User: The target is a multidrug resistance efflux pump from Pseudonocardiaceae, possibly one domain of it.

Target sequence: MSSLTELVAALRDTEAKLDEARQQLTTGRRALSETQAALTRLDPDHPETVVPPELSRADDQLERTLTTLSHVVETLRAFAMRL

Starting minibinder: MESASELFDALYAAFEELQESLDPDAFEVVKEALVRLMYPLLRIYGDDDDRRRFERFLREYFGWRRR

Folding the sequences together gives this model.
Amino acid sequence: MSSLTELVAALRDTEAKLDEARQQLTTGRRALSETQAALTRLDPDHPETVVPPELSRADDQLERTLTTLSHVVETLRAFAMRL
Amino acid sequence: MESASELFDALYAAFEELQESLDPDAFEVVKEALVRLMYPLLRIYGDDDDRRRFERFLREYFGWRRR
């Protein structure tokens, strides 16, 4: 197998694995949002007393990771298309 | 946006973010794919600085420079 053929195959495999990771993280973010909504219903007037700030920080981390994934997938695709 | 340097930077950034966010089993799948991609990418497009950066990365995350 040529070096270029090997590279294209590896680019495609990496893209597929990153897309699977993106789907998993998106599902996790949806579950987090549902948890925050459920906790808010326990005290709708004072959600700050029942919704731990850790959930907001986890959501921020997930958003950063998903943004990075979108960028690397776009970069992989652009690189592969020019080969 | 064809620069190999841009792709190297994006791959390293993704590795670090995914290690923080993915469960360990899912991360291992991505980690192996990223490392497997780096070898042909470096062979065709890497200079000496790119290869040294990858060697430091392997040492930091895999401990491949034993004592």

Expert: All structures and outcomes here are predictions, so experiments might show something different.

User: What does L22M+I44R+G63D do to the binder?

Expert: Binder L22 rests against target A21 and L25, I44 against target S3 and L7, and G63 has no stable contact. Computed binding goes down sharply. M22 keeps both partners, but R44 shifts to target L4, and binder Y45 also loses target L7. Placing a charge beside that leucine is a plausible cause.

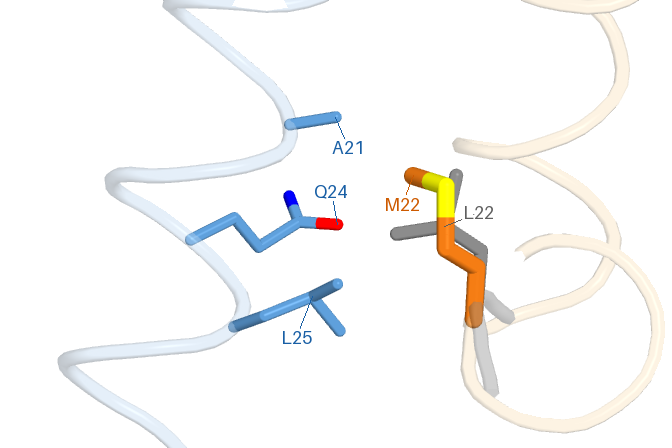
L22M beside target A21, Q24 and L25, with the old side chain gray, the new one orange and target residues blue. Here and below, any dashes link polar atoms that lie close in one sampled model; the text counts only contacts that most of the models share.

User: What about S21H+L37I+R43S?

Expert: Binder S21 hydrogen-bonds to target T65, L37 covers target A10, L11 and T14, and R43 forms a salt bridge with target E6. This ranks far worse than the start. No reliable binding arrangement emerges, perhaps because both polar links are disturbed together.

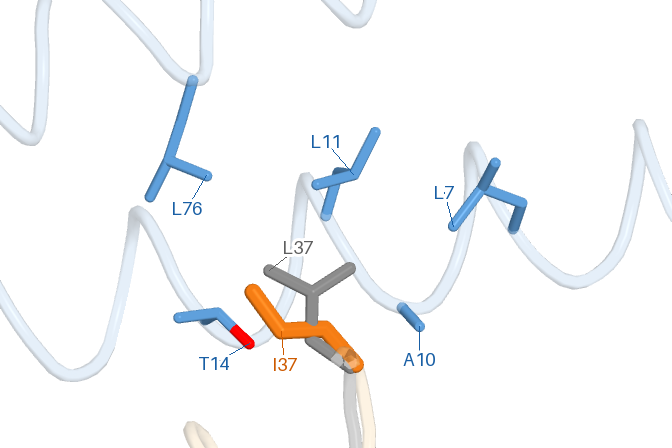
L37I among target L7, A10, L11 and T14.

User: And A4Q+E20K+L37R?

Expert: Binder A4 and E20 graze target F79 and Q61 respectively, while L37 lies on target A10, L11 and T14. The set is predicted to be very damaging, leaving the binder's placement uncertain. Arginine probably suits that largely nonpolar patch poorly.

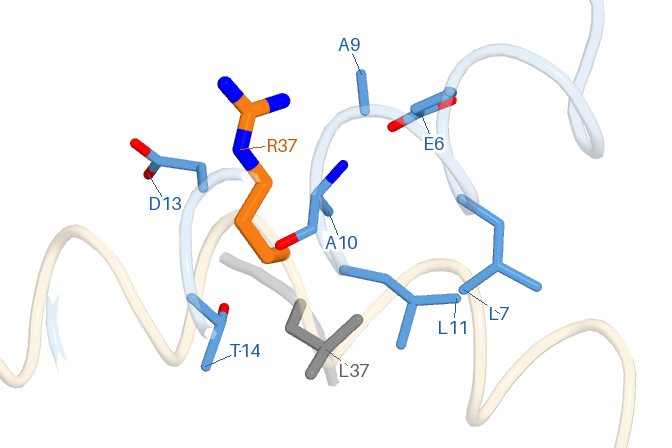
L37R overlaid on the earlier pose, near target A10, L11 and T14.

User: How does E6G+L22V+L34E+L41V fare?

Expert: Binder E6 and L34 lightly touch target T75 and T14 respectively. L22 meets target A21 and L25, and L41 meets target L7 and F79. The modelled interaction gets much weaker, with no dependable complex. Shortening two leucines and charging a third may erode hydrophobic packing, while glycine can loosen a helix.

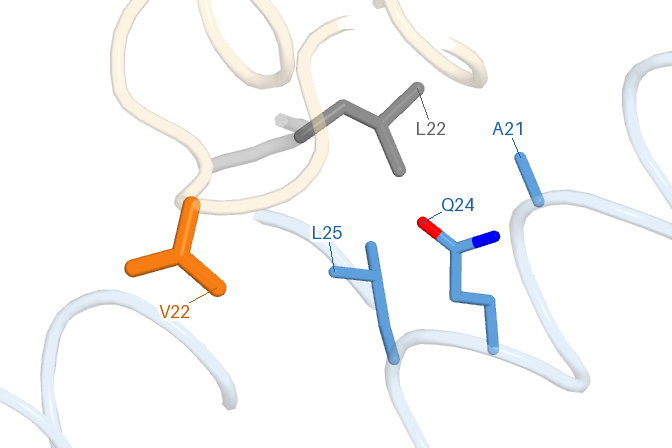
L22V superimposed on the earlier pose, beside target A21, Q24 and L25.

User: What happens with L7M+A10D+V29W?

Expert: Binder L7 sits against target T75, L76 and F79, binder A10 against target V72 and T75, and V29 against target K17. The trial is expected to reduce affinity greatly. New contacts are unclear, but burying aspartate against a valine is likely costly.

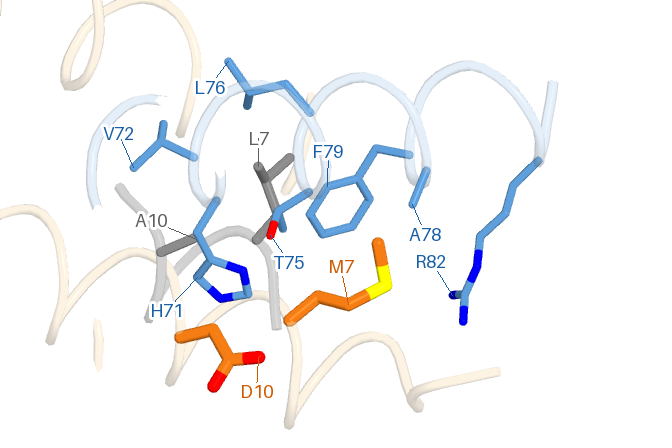
L7M+A10D near target V72, T75, L76 and F79.

User: And E17A+L22M+L37A?

Expert: Binder E17 hydrogen-bonds to target Q61 and T65, L22 touches target A21 and L25, and L37 spans target A10, L11 and T14. Computed binding goes up, and all three substitutions carry forward in the best design so far.

Binder A17 keeps only target T65, M22 only target A21, and A37 only target A10. Elsewhere, binder E2 gains a backbone hydrogen bond with target R82, A4 settles on target F79, and binder L7 reaches target L11, although binder L11 and S21 lose some packing. Smaller side chains may let the helices seat differently, but no substitution can be credited alone.

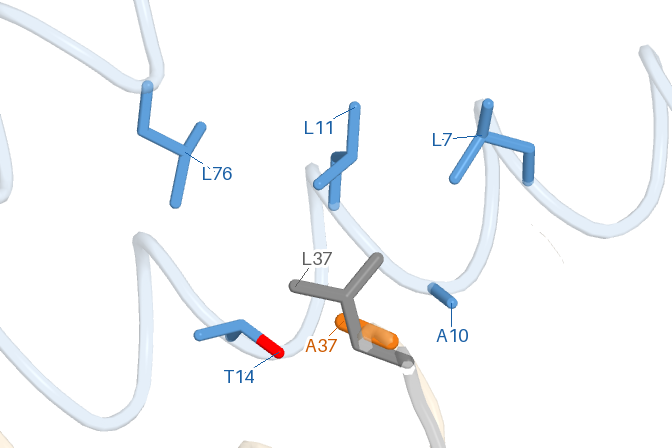
L37A among target L7, A10, L11 and T14.

User: From that design, what does L11V+V30M+L34Y+L41G do?

Expert: Binder L11 and L34 both skim target T14, V30 leans on target K17, and L41 on target L7 and F79. It ranks far worse than the best design so far and cannot be placed reliably. Glycine removes the side chain serving target L7 and F79, which may contribute.

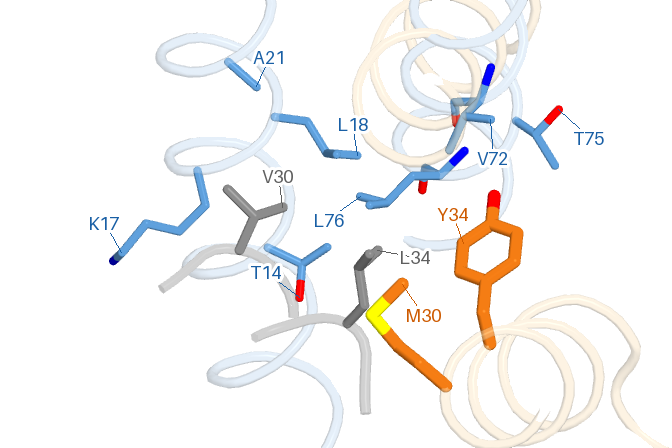
V30M+L34Y laid onto the earlier pose, near target T14, K17 and L18.

User: What about A4S+A26K+A37M+L41K?

Expert: Binder A4 and L41 share target F79, A26 brushes target Q24, and A37 touches target A10. The combination is predicted to be severely damaging. Its geometry is uncertain, though K41 would bring a charge to a hydrophobic surface.

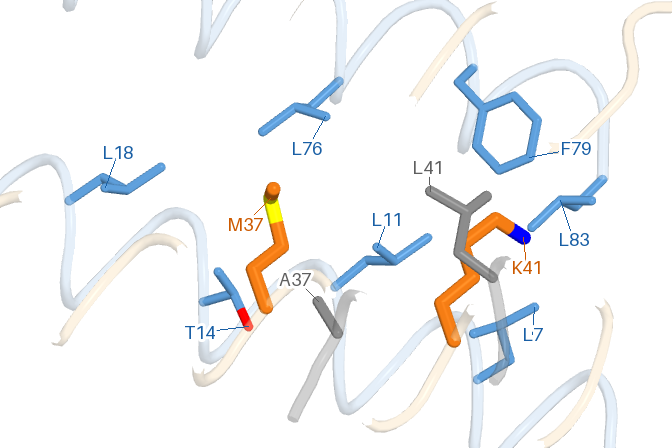
A37M+L41K near target L7, L11, T14 and F79.

User: And L11P+R36K+R43N?

Expert: Binder L11 has only glancing contacts, while R36 and R43 form salt bridges with target D13 and E6 respectively. Computed binding drops steeply, and no clear pose remains. Proline may break the first helix, and asparagine cannot replace arginine's charge.

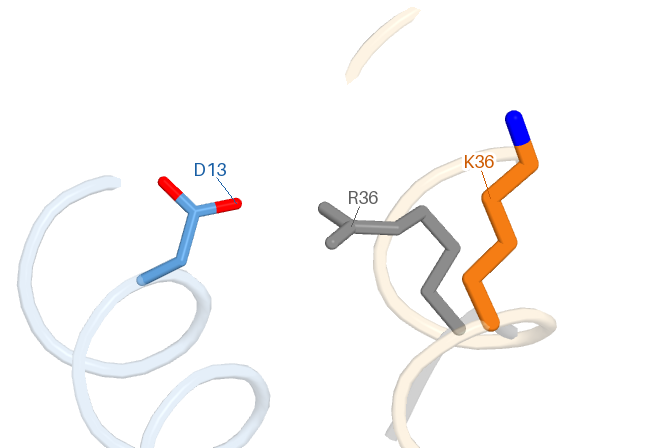
R36K overlaid on the earlier pose, beside target D13.

User: How does E6A+L18V+A33Q+Y45H compare?

Expert: Binder E6 grazes target T75, and binder L18 contacts target A21 and L69. A33 lies against target T14 and K17, with a backbone hydrogen bond to the threonine, while Y45 covers target L7, F79 and L83. The modelled interaction becomes far weaker. Without a trustworthy structure, crowding by Q33 and reduced packing at binder positions 18 and 45 are only possibilities.

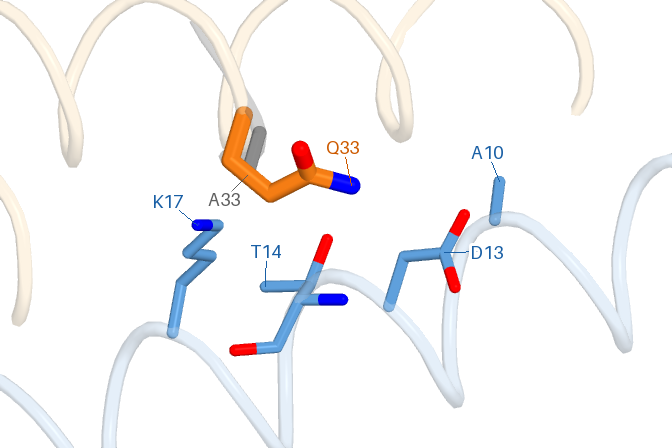
A33Q near target A10, D13, T14 and K17.

User: What follows from S3T+E6K+A37V+Y45L?

Expert: Binder S3 skims target F79 and R82, and binder E6 skims target T75. A37 meets target A10, and Y45 meets target L7, F79 and L83. A large reduction in affinity is expected, with contacts unresolved. Branched valine may fit poorly, and leucine may lack the tyrosine ring's reach.

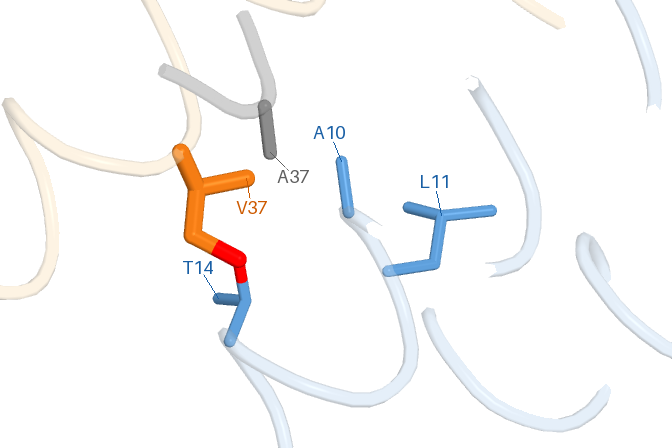
A37V beside target A10, L11 and T14.

User: And L18M+R43H+Y45W?

Expert: Binder L18 bridges target A21 and L69, R43 pairs with target E6, and Y45 rests on target L7, F79 and L83. The variant ranks much worse and has no convincing docking arrangement. Histidine probably forfeits the salt bridge, and tryptophan may be too bulky.

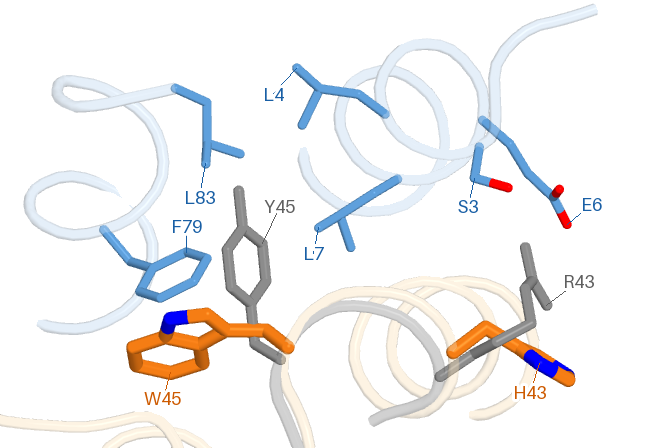
R43H+Y45W superimposed on the earlier pose, near target E6, L7, F79 and L83.

User: What does A26G+L41E+I44D do?

Expert: Binder A26 brushes target Q24, while L41 and I44 both press on target L7. Computed binding falls a long way. The new contacts cannot be trusted, but two carboxylates seem ill suited to covering a leucine.

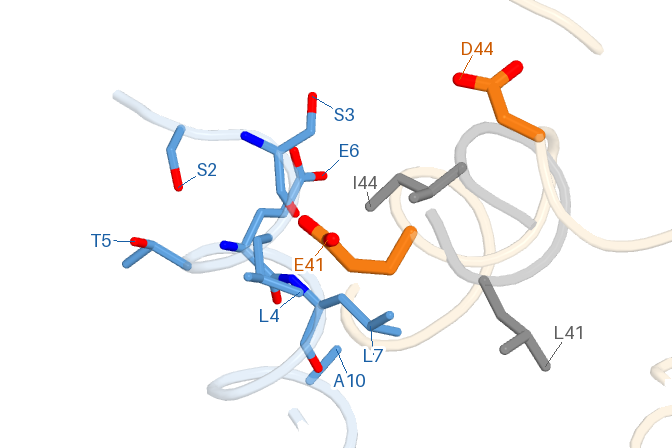
L41E+I44D laid onto the earlier pose, near target S3, E6 and L7.

User: What about A14R+L18E+V29Q?

Expert: Binder A14 faces target V72, binder L18 touches target A21 and L69, and V29 touches target K17. This is predicted to be highly damaging, with no well-defined complex. The likely problem is putting two charges on the first helix's nonpolar face.

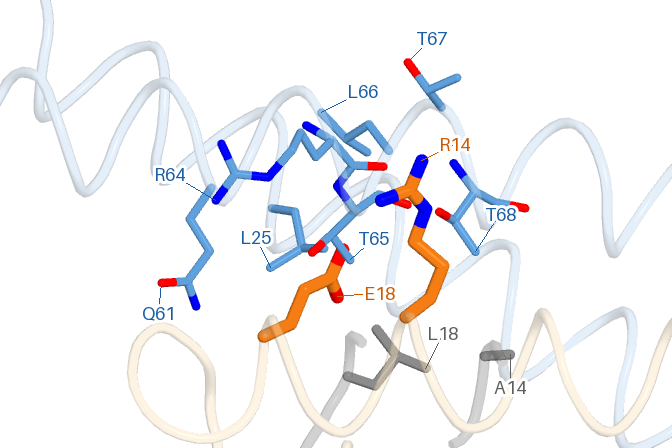
A14R+L18E overlaid on the earlier pose, near target L25, Q61, T65 and T68.

User: And Y12L+A26R+V29S+R67Q?

Expert: Binder Y12 and R67 make no persistent target contact, A26 grazes target Q24, and V29 lies along target K17. The modelled interaction gets stronger, so this becomes the best design so far, with all four substitutions kept. R26 and S29 only brush those same partners, and binder L12 and Q67 still lack stable contacts. The contacts do not explain the gain.

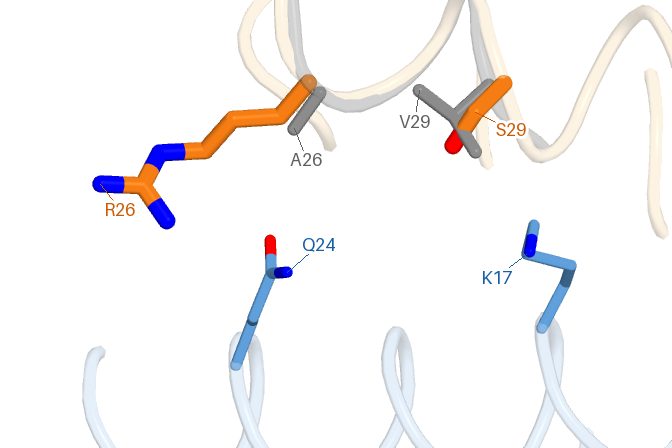
A26R+V29S beside target K17 and Q24.

User: From there, how does A13L+E20Q+S21P+V30A fare?

Expert: Binder A13 skims target T68, E20 has a backbone hydrogen bond with target Q61, S21 hydrogen-bonds to target T65, and V30 touches target K17. The set is predicted to be tolerated, ranking about the same, and is not carried forward.

L13 and A30 keep the old contacts, whereas Q20 and P21 disengage, and binder A17, L18 and M22 each lose a partner. Binder A17 gains target T68, and F27 gains target A21 and Q24, which may compensate.

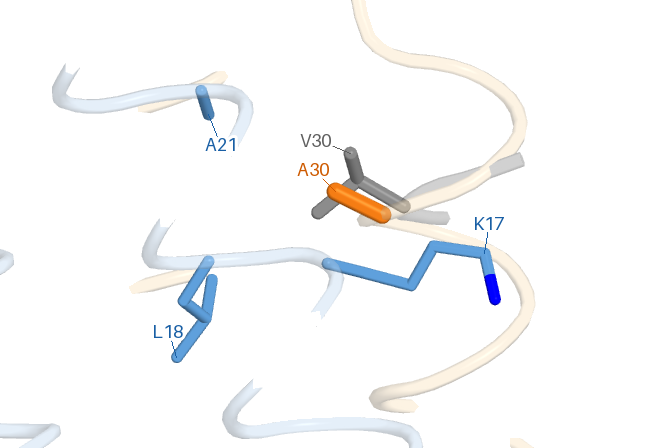
V30A near target K17, L18 and A21.

User: Which design is best overall?

Expert: It combines E17A+L22M+L37A with Y12L+A26R+V29S+R67Q, ranks far better than the start, and has a confidently predicted interface.

Final sequence: MESASELFDALLAAFEALQESMDPDRFESVKEALVRAMYPLLRIYGDDDDRRRFERFLREYFGWRRQ

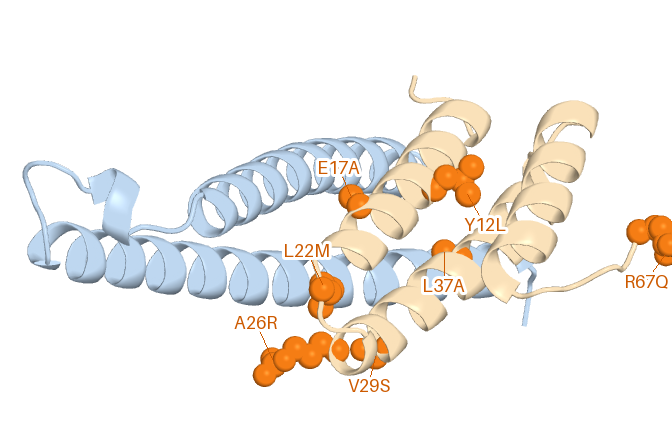
The final complex, with the target pale blue, the binder pale orange and side chains that differ from the start as orange spheres.

User: What does this target want from a binder?

Expert: Every trial changes several residues, so individual preferences are inferences. The predictions favor two intact helices with a hydrophobic cluster: binder L7, L41, I44 and aromatic Y45, supported by A4 and P40, covering target L7, L11, L76, F79 and L83. Farther along, binder L18 supplies a leucine for target A21 and L69.

Where the helices meet the target closely, the predictions favor small side chains, with alanine at binder positions 10, 14, 17, 33 and 37. At the edge, binder R43 provides a positive partner for target E6. The hydrogen bonds from binder E20 and S21 appear replaceable, and binder positions 26, 29 and 30 allow some variation.

The predictions argue against charges at binder positions 10, 14, 18, 37, 41 and 44, against shrinking L41 or replacing R43 or Y45, and against proline in the middle of the first helix.